Scientist: The target is a GIY-YIG nuclease family protein from a Deltaproteobacteria bacterium.

Target sequence: MAQVILYQVINIDREEMFFGTTSVELEKEVERLSKLGANGPMKEWKKGDILQWRPLTEKIDENVAKTLHAEIQKKTPPNKFRVIQT

Starting nanobody, numbered sequentially along its chain: EVQLLESGGGLVQPGGSLRLSCAASGRTDNILSMGWFRQAPGKGREFVATIFVASGITYYGDSVKGRFTISRDNSKNTAYLQMNSLRAEDTAVYYCAAFVARQYKGYTYFLDMYWGQGTQVTVSS

Structure prediction before any mutation:
Amino acid sequence: MAQVILYQVINIDREEMFFGTTSVELEKEVERLSKLGANGPMKEWKKGDILQWRPLTEKIDENVAKTLHAEIQKKTPPNKFRVIQT
Amino acid sequence: EVQLLESGGGLVQPGGSLRLSCAASGRTDNILSMGWFRQAPGKGREFVATIFVASGITYYGDSVKGRFTISRDNSKNTAYLQMNSLRAEDTAVYYCAAFVARQYKGYTYFLDMYWGQGTQVTVSS
């Protein structure tokens, strides 16, 4: 059974965030996302933006994580941060 | 905060049935899912089942699929795990768990996982 974490990436400068799941180390996942360019959730983010990322769960069942992902990104974030749908 | 109160564990014979309950109290409005994990002696925690509050979607671990059924009573904030066709390898402490979405200060969105104290299930002749 595949196991993943659910994580959050936050752009402080743009007041935007997104969620995702990954089976790899979170820092490597963030690096991979940063290289996707126009195909990824960071397409409008600039070099020098202040980013934070963190796991939201331990490794859990992939299907549970995907459903949590879908549910949490519907929640209104604090301070009117925009949630990029992923 | 959310508090989880588990009940229903015990000793049963192989092939028997048992029903666990997990009642949630406190700030229950942001519970996304309720479920169970289990831990046998010398093993790590194993996912058993979960049910999502809004959608009713359920997931089961491979070792229990077809034998266990998770359900929820919305009016009581209580999840139930019906365990049928029990086997010796189901012997474990069963922990209720809940994923709760809550804001922290500022812009960080938090997903907290709350745990019950666990209830022992023993399947033995």
């Amino acid at each position: 059974m595949a196991q993943v974490i659910l994580y959050q990436v936050i752009n402080i400068d743009r007041e935007e965030m997104f969620f995702g799941t990954t089976s790899v180390e979170l820092e490597k996942e963030v690096e991979r996302l940063s290289k996707l360019g126009a195909n990824g959730p960071m397409k409008e983010w600039k070099k020098g933006d202040i980013l934070q990322w963190r796991p939201l769960t331990e490794k859990i069942d992939e299907n549970v994580a995907k459903t949590l992902h879908a549910e949490i990104q519907k929640k209104t974030p604090p301070n009117k941060f925009r949630v990029i749908q992923t | 905060e959310v508090q989880l109160l588990e009940s229903g564990g015990g000793l049963v014979q192989p092939g028997g049935s048992l029903r666990l309950s997990c009642a949630a109290s406190g700030r229950t409005d942001n519970i996304l899912s309720m479920g169970w994990f289990r831990q046998a002696p010398g093993k790590g925690r194993e996912f058993v089942a979960t049910i999502f509050v809004a959608s009713g979607i359920t997931y089961y671990g491979d070792s229990v699929k077809g034998r266990f059924t998770i359900s929820r009573d919305n009016s009581k904030n209580t999840a139930y795990l019906q365990m049928n066709s029990l086997r010796a390898e189901d012997t474990a402490v069963y922990y209720c768990a809940a994923f709760v979405a809550r804001q922290y200060k500022g812009y960080t969105y938090f997903l907290d996982m709350y745990w019950g104290q666990g209830t022992q299930v023993t399947v033995s002749s």

All structures and binding outcomes here are computed predictions, not measurements.

In the binder's CDR3, Thr108 grazes target Gln8, Ile10 and Pro78. Is the T108S variant worse at binding than the starting sequence?

Colleague: No, it is predicted to be about equivalent. Ser108 brushes only target Gln8, so the lost methyl group probably contributes little. The starting nanobody remains the parent sequence.

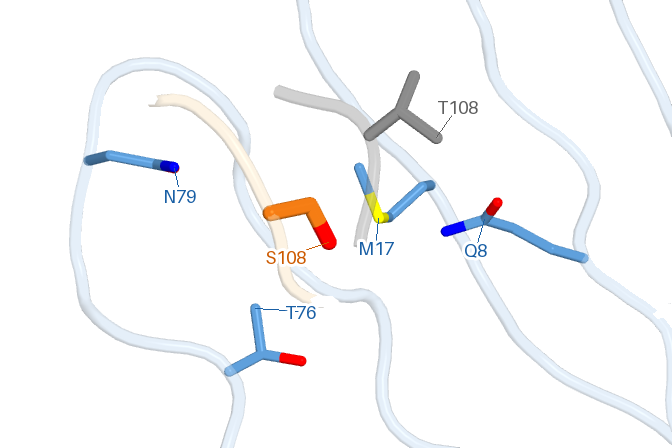
T108S near target Gln8 and Met17, with the old side chain in gray, the new one in orange and target residues in blue. Only one of the repeated predictions is pictured each time, with dashes for its possible hydrogen bonds; the description keeps to bonds found in a majority of the models.

Scientist: Binder Asp29 in CDR1 has no stable target contact, while Tyr107 in CDR3 rests on target Phe81. Do D29F and Y107G make a weaker binder?

Colleague: Yes, a weaker one in the prediction, so both are dropped. Phe29 finds no steady partner, Gly107 only skims the target, and the backbone hydrogen bond from binder Gly106 to target Asn79 disappears. Glycine may loosen the loop, though its effect isn't isolated.

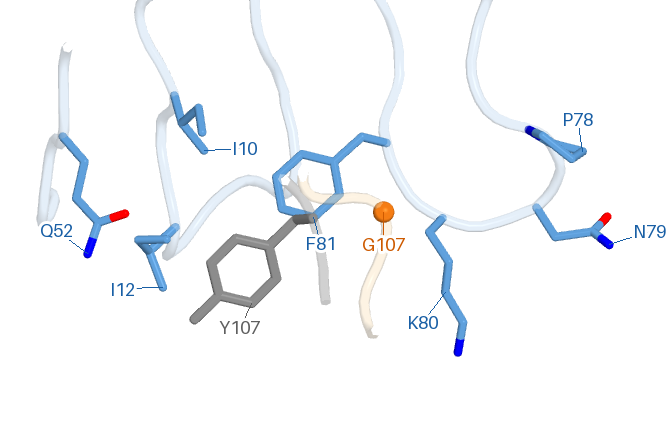
Y107G near target Ile10, Asn79 and Phe81.

Scientist: Binder Phe52 in CDR2 lies against Thr67, Leu68 and Glu71 on a target helix. How does F52D affect affinity?

Colleague: Predicted affinity falls sharply, and the binder can no longer be placed with confidence. Aspartate probably removes nonpolar packing while bringing negative charge near target Glu71. Phe52 stays.

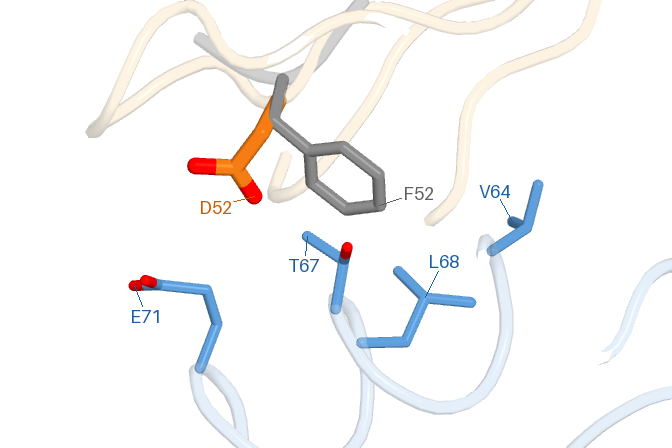
F52D near target Thr67, Leu68 and Glu71.

Scientist: In CDR3, Tyr109 contacts target Lys75 and Phe110 contacts target Arg54. Do Y109W and F110Y improve recognition?

Colleague: No, modelled recognition is about the same, and neither is kept. Trp109 reaches further, including to target Ile72 and Pro78, while Tyr110 stays on target Arg54. Framework losses may offset this, among them the salt bridge from binder Arg45 to target Glu58.

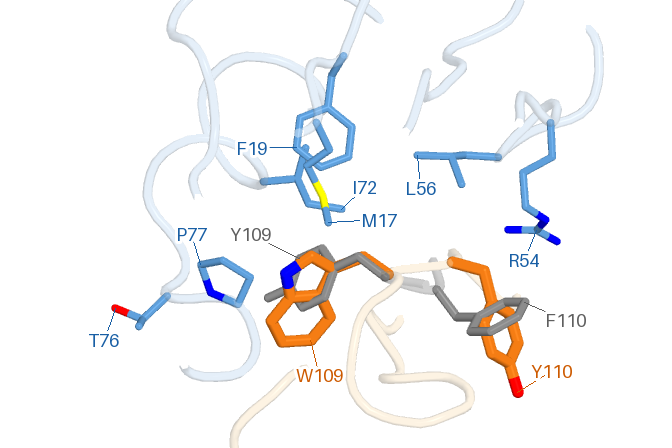
Y109W and F110Y near target Phe19, Arg54 and Ile72.

Scientist: Ala101 in CDR3 just reaches target Lys75, where binder Tyr109 rests. Is the design with A101L and Y109F worse at binding than the parent sequence?

Colleague: No, it is predicted to be better, and both carry forward. Leu101 meets target Ile72 and Lys75. Phe109 nestles among target Met17, Phe19, Ile72 and Pro77, its backbone hydrogen bonding to target Gln8 and Arg54. The pair's added nonpolar packing plausibly outweighs some lost framework contacts.

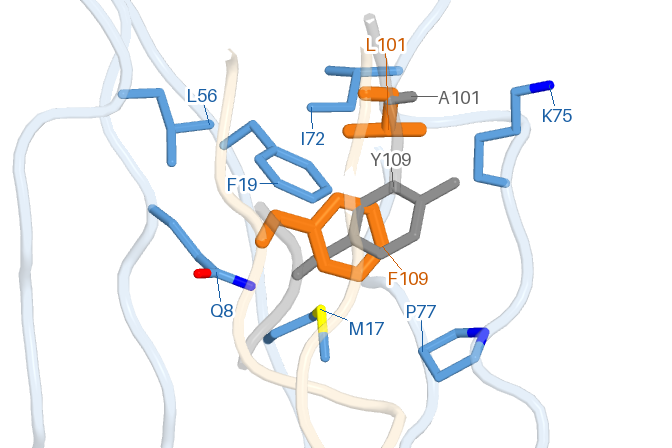
A101L and Y109F near target Met17, Phe19, Ile72 and Lys75.

Scientist: Ser55 in CDR2 hydrogen bonds to target Glu71. Binder Tyr107 now covers target Ile10, Ile12 and Phe81, with a backbone hydrogen bond to Gln8. Do S55D and Y107S weaken binding?

Colleague: Yes, computed binding is weaker, so neither stays. Asp55 puts a negative charge beside target Glu71, and Ser107 retains only target Phe81. Repulsion and lost packing could both contribute.

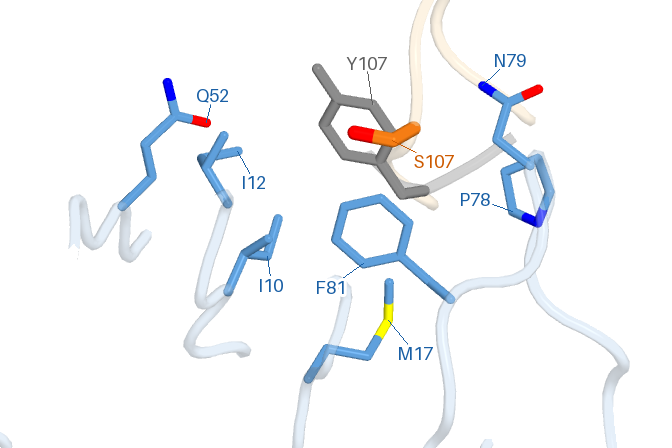
Y107S near target Ile10, Ile12 and Phe81.

Scientist: Binder Thr108 now leans on target Arg54. What does T108V do to affinity?

Colleague: It has no discernible predicted effect, so threonine stays. Valine has a similar shape and keeps that contact, suggesting the hydroxyl is dispensable.

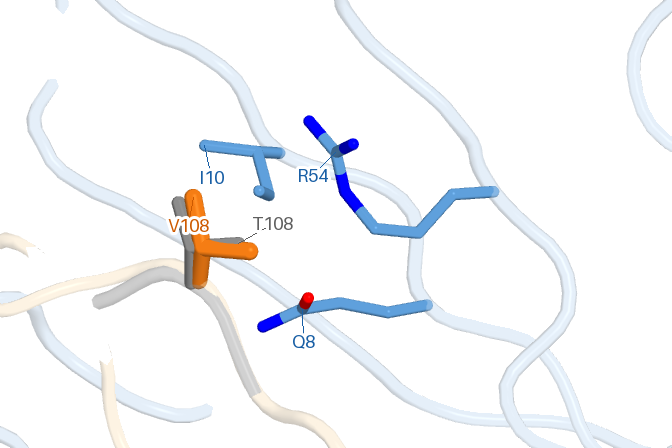
T108V near target Gln8, Ile10 and Arg54.

Scientist: Ile57 in CDR2 brushes target Thr67, and binder Phe109 occupies the patch around target Phe19. Do I57F and F109Y improve recognition?

Colleague: No, predicted recognition worsens, and both are discarded. Phe57 still hardly reaches target Thr67. Tyr109 keeps its backbone hydrogen bonds but trades target Lys75 and Pro77 for Pro78. Its hydroxyl may suit this largely nonpolar patch poorly, though either mutation could be responsible.

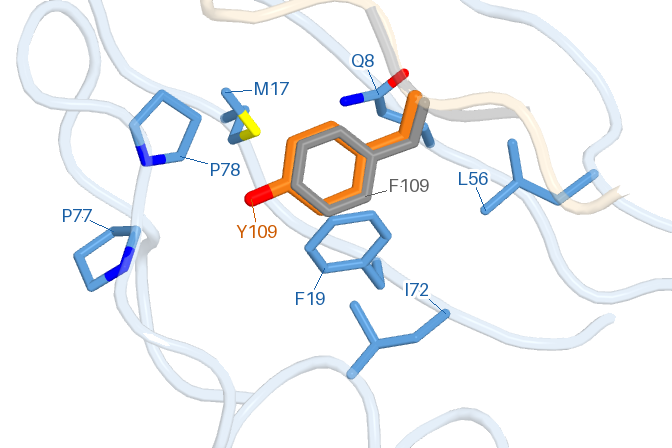
F109Y near target Met17, Phe19 and Pro78.

Scientist: Binder Phe109 also touches target Gln8, Met17, Ile72, Lys75 and Pro77. Is the F109I variant worse at binding than the parent sequence?

Colleague: No, it is computed to be roughly equivalent, and Phe109 stays. Ile109 sits against target Phe19 and Leu56 and keeps the backbone hydrogen bond to Arg54. An aromatic ring seems optional, although the contacts don't explain why losing the other partners costs so little.

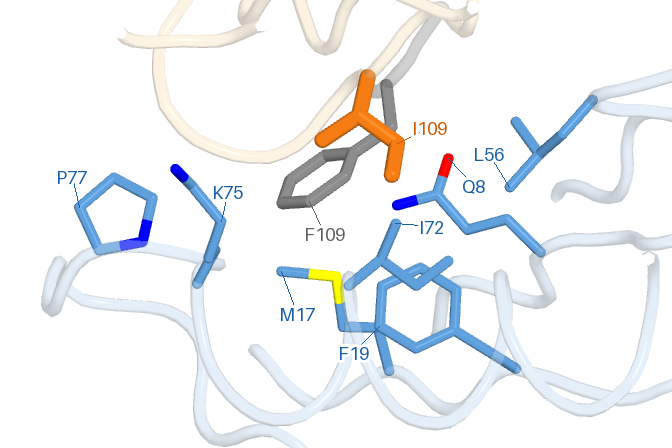
F109I near target Phe19 and Leu56.

Scientist: Gln103 in CDR3 skims target Pro77 and Pro78, and binder Phe110 rests on target Arg54. Do Q103I and F110Y make a weaker binder?

Colleague: Not weaker; it is predicted to be stronger, and becomes the parent sequence. Ile103 settles onto target Pro78, while Tyr110 stays on target Arg54. A nonpolar side chain plausibly suits the proline ring, but neither mutation is tested alone.

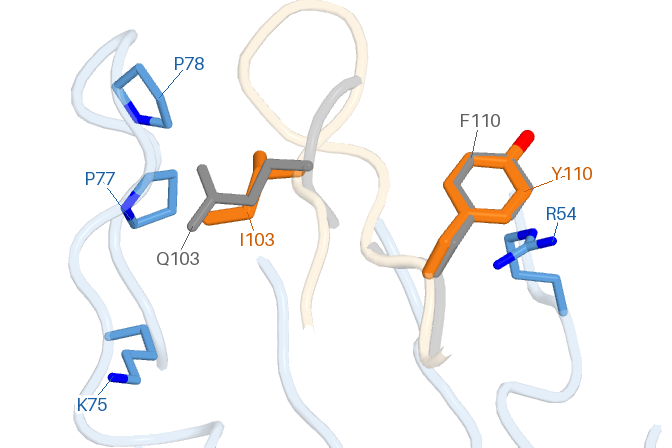
Q103I and F110Y near target Arg54, Pro77 and Pro78.

Scientist: In CDR3, Leu101 contacts target Lys75 and Leu111 contacts target Leu56. How do L101R and L111F affect affinity?

Colleague: Modelled affinity drops greatly, so both leucines stay. Arg101 scarcely meets target Lys75. Phe111 gains partners, but the binder shifts and its Tyr107 loses target Gln8, Ile10 and Ile12. Repulsion between positive charges and crowding by the ring are both possible causes.

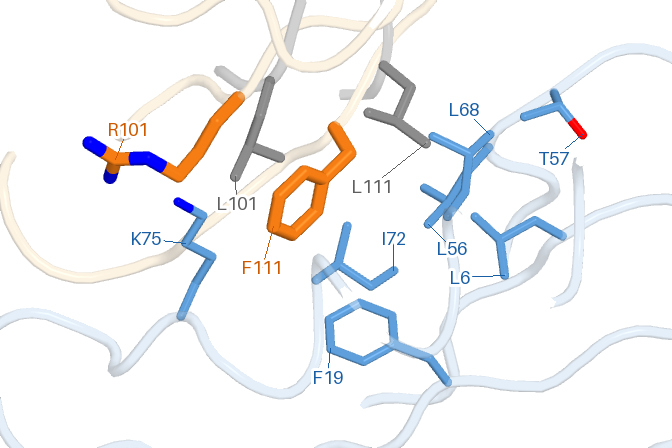
L101R and L111F near target Phe19, Leu56 and Lys75.

Scientist: Tyr59 in CDR2 lies on target Asn63 and Val64, hydrogen bonding to the target's Thr67 and Asn63 backbone. Does Y59E improve recognition?

Colleague: Yes, predicted recognition improves, and it carries forward. Glu59 keeps only packing against target Asn63, while framework Phe47 regains target Asp61 and Val64. The framework may settle closer, but with hydrogen bonds lost, the contacts don't clearly explain the gain.

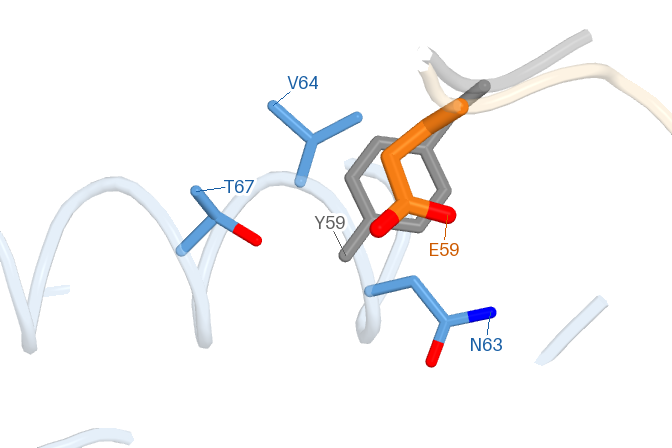
Y59E near target Asn63, Val64 and Thr67.

Scientist: In CDR3, Phe99 touches target Ile60 and Leu68, and Tyr110 touches target Arg54. Is the design with F99E and Y110W worse at binding?

Colleague: Yes, far worse in the prediction, so neither is kept. Glu99 holds target Leu68 but loses Ile60, and Trp110 remains on target Arg54. Placing a charge against nonpolar residues is a likely cost, though tryptophan may share the blame.

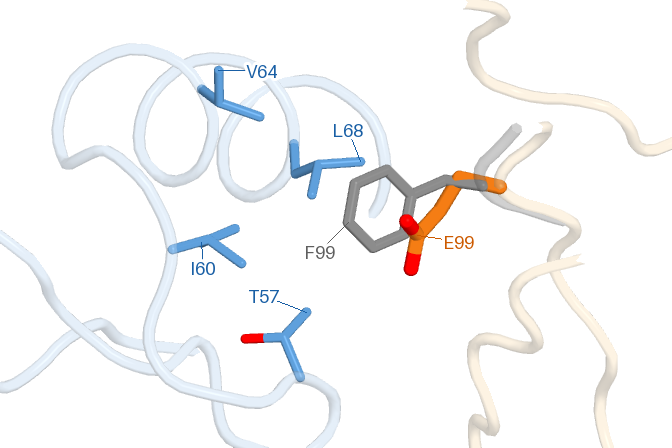
F99E near target Ile60 and Leu68.

Scientist: Binder Ser55 hydrogen bonds to target Glu71, and binder Phe109 now contacts target Gln8, Phe19, Leu56, Lys75 and Pro77. Do S55I and F109L weaken binding?

Colleague: Yes, expected binding is much weaker, and both are dropped. Ile55 touches target Glu71 without the hydrogen bond, and Leu109's packing shrinks to target Gln8 and Phe19. Since isoleucine is tolerated at 109, the lost serine bond is a reasonable suspect, though leucine's shape could also matter.

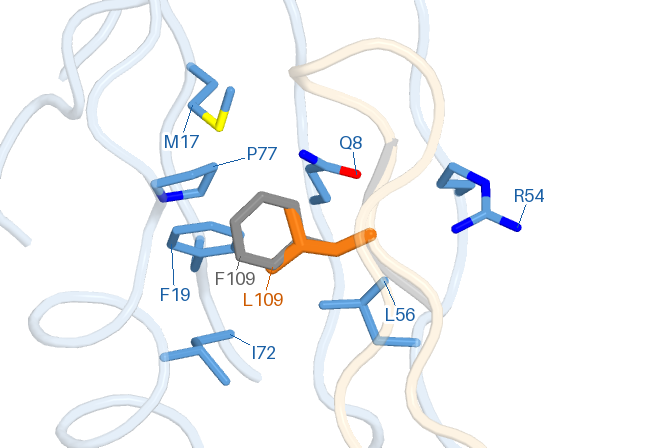
F109L near target Gln8, Phe19 and Leu56.

Scientist: With binder Phe109 in that same patch, what does F109W alone do to affinity?

Colleague: Computed affinity decreases steeply, so Phe109 stays. Trp109 packs widely but loses the backbone hydrogen bond to target Arg54. Binder Tyr110 also leaves that arginine, and binder Gly106 loses target Asn79. The larger ring may displace the loop. Tryptophan is tolerated in the earlier paired design, so its cost probably depends on its neighbors and on what it replaces.

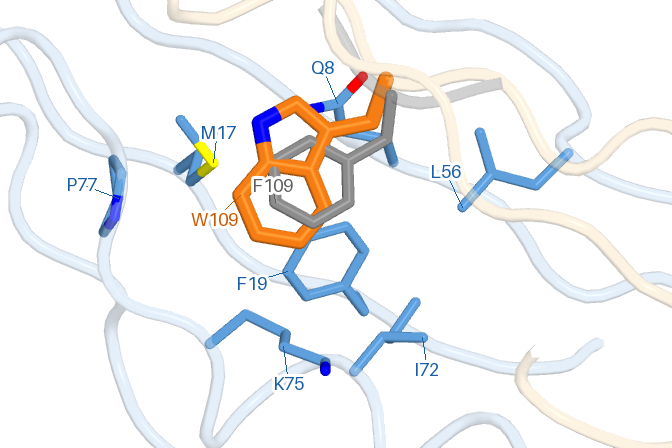
F109W near target Met17, Phe19 and Ile72.

Scientist: Binder Phe99 rests on target Ile60 and Leu68. Does F99Y improve recognition?

Colleague: Yes, modelled recognition improves, and Tyr99 joins the parent sequence. It keeps target Leu68 and exchanges Ile60 for Thr57. The ring probably preserves packing while its hydroxyl suits a more polar edge, though no new hydrogen bond appears.

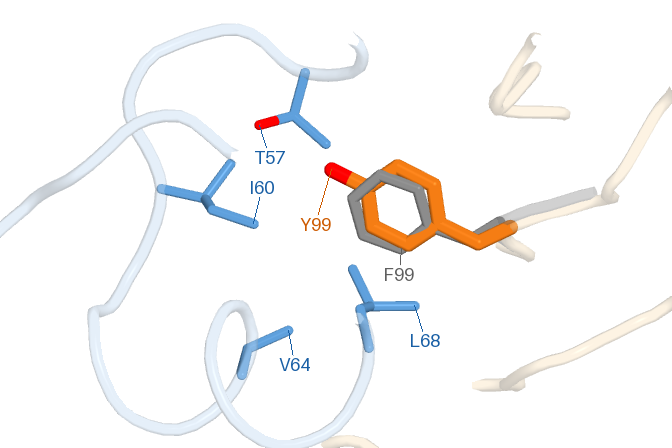
F99Y near target Thr57, Ile60 and Leu68.

Scientist: Thr50 in CDR2 grazes target Val64, and binder Leu101 lies along target Lys75. Is the design with T50M and L101D worse at binding?

Colleague: Yes, it is predicted to be much worse, so neither stays. Met50 presses on target Val64 and Asp101 forms a salt bridge with target Lys75, but binder Leu32 loses target Leu68 and binder Gly106 loses target Asn79. The salt bridge may not repay stripping water from aspartate, or methionine may disturb the fit.

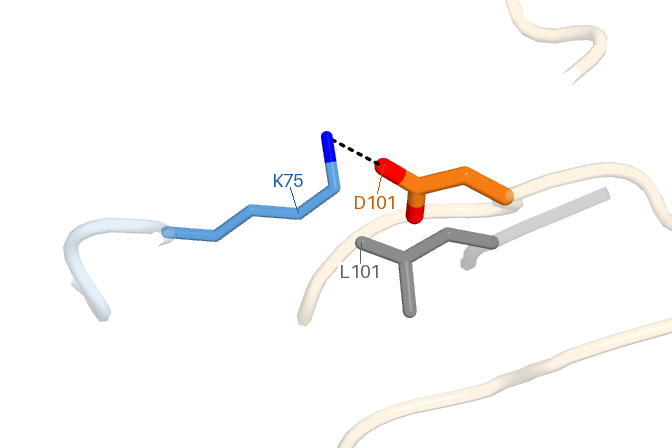
L101D near target Lys75.

Scientist: Binder Ile57 now rests on target Thr67, and binder Thr108 on target Arg54. How do I57S and T108L affect affinity?

Colleague: Predicted affinity decreases, and both are discarded. Each new side chain only brushes the target, although binder Tyr110 gains a hydrogen bond to target Arg54. Serine may be too small, and leucine may fit less well than the compact residues tolerated at 108.

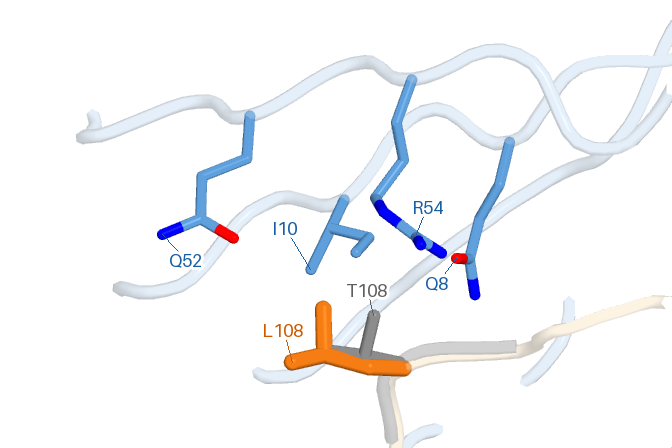
T108L near target Gln8, Ile10, Gln52 and Arg54.

Scientist: Which design is best overall?

Colleague: The one carrying Y59E, F99Y, A101L, Q103I, Y109F and F110Y. It is predicted to bind far better than the start, with a confidently modelled interface.

Its sequence: EVQLLESGGGLVQPGGSLRLSCAASGRTDNILSMGWFRQAPGKGREFVATIFVASGITEYGDSVKGRFTISRDNSKNTAYLQMNSLRAEDTAVYYCAAYVLRIYKGYTFYLDMYWGQGTQVTVSS

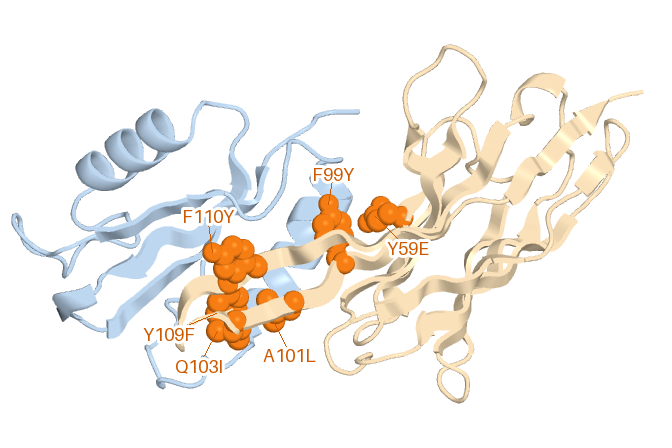
The whole final complex, with the target in pale blue, the binder in pale orange and side chains that differ from the start as orange spheres.

Scientist: What does this target want from a binder?

Colleague: The predictions favor a largely nonpolar CDR3 face: Phe109 against target Met17, Phe19 and Leu56, Leu101 along target Lys75, Ile103 on target Pro78, and Tyr107 over target Ile10, Ile12 and Phe81. Backbone hydrogen bonds to target Gln8, Arg54 and Asn79 appear to anchor that loop. Along the target helix bearing Leu68, they favor aromatic rings at binder positions 52 and 99, a small hydrogen bond donor at 55 facing target Glu71, and glutamate over tyrosine at 59.

They disfavor aspartate at binder position 52 and tryptophan in place of Phe109. Less certainly, because those mutations come in pairs, they disfavor acidic residues at 55 and 99, either charge at 101, small residues at 107, and extra bulk at 108 or 111. New contacts seem to help most when the loop's existing hold survives.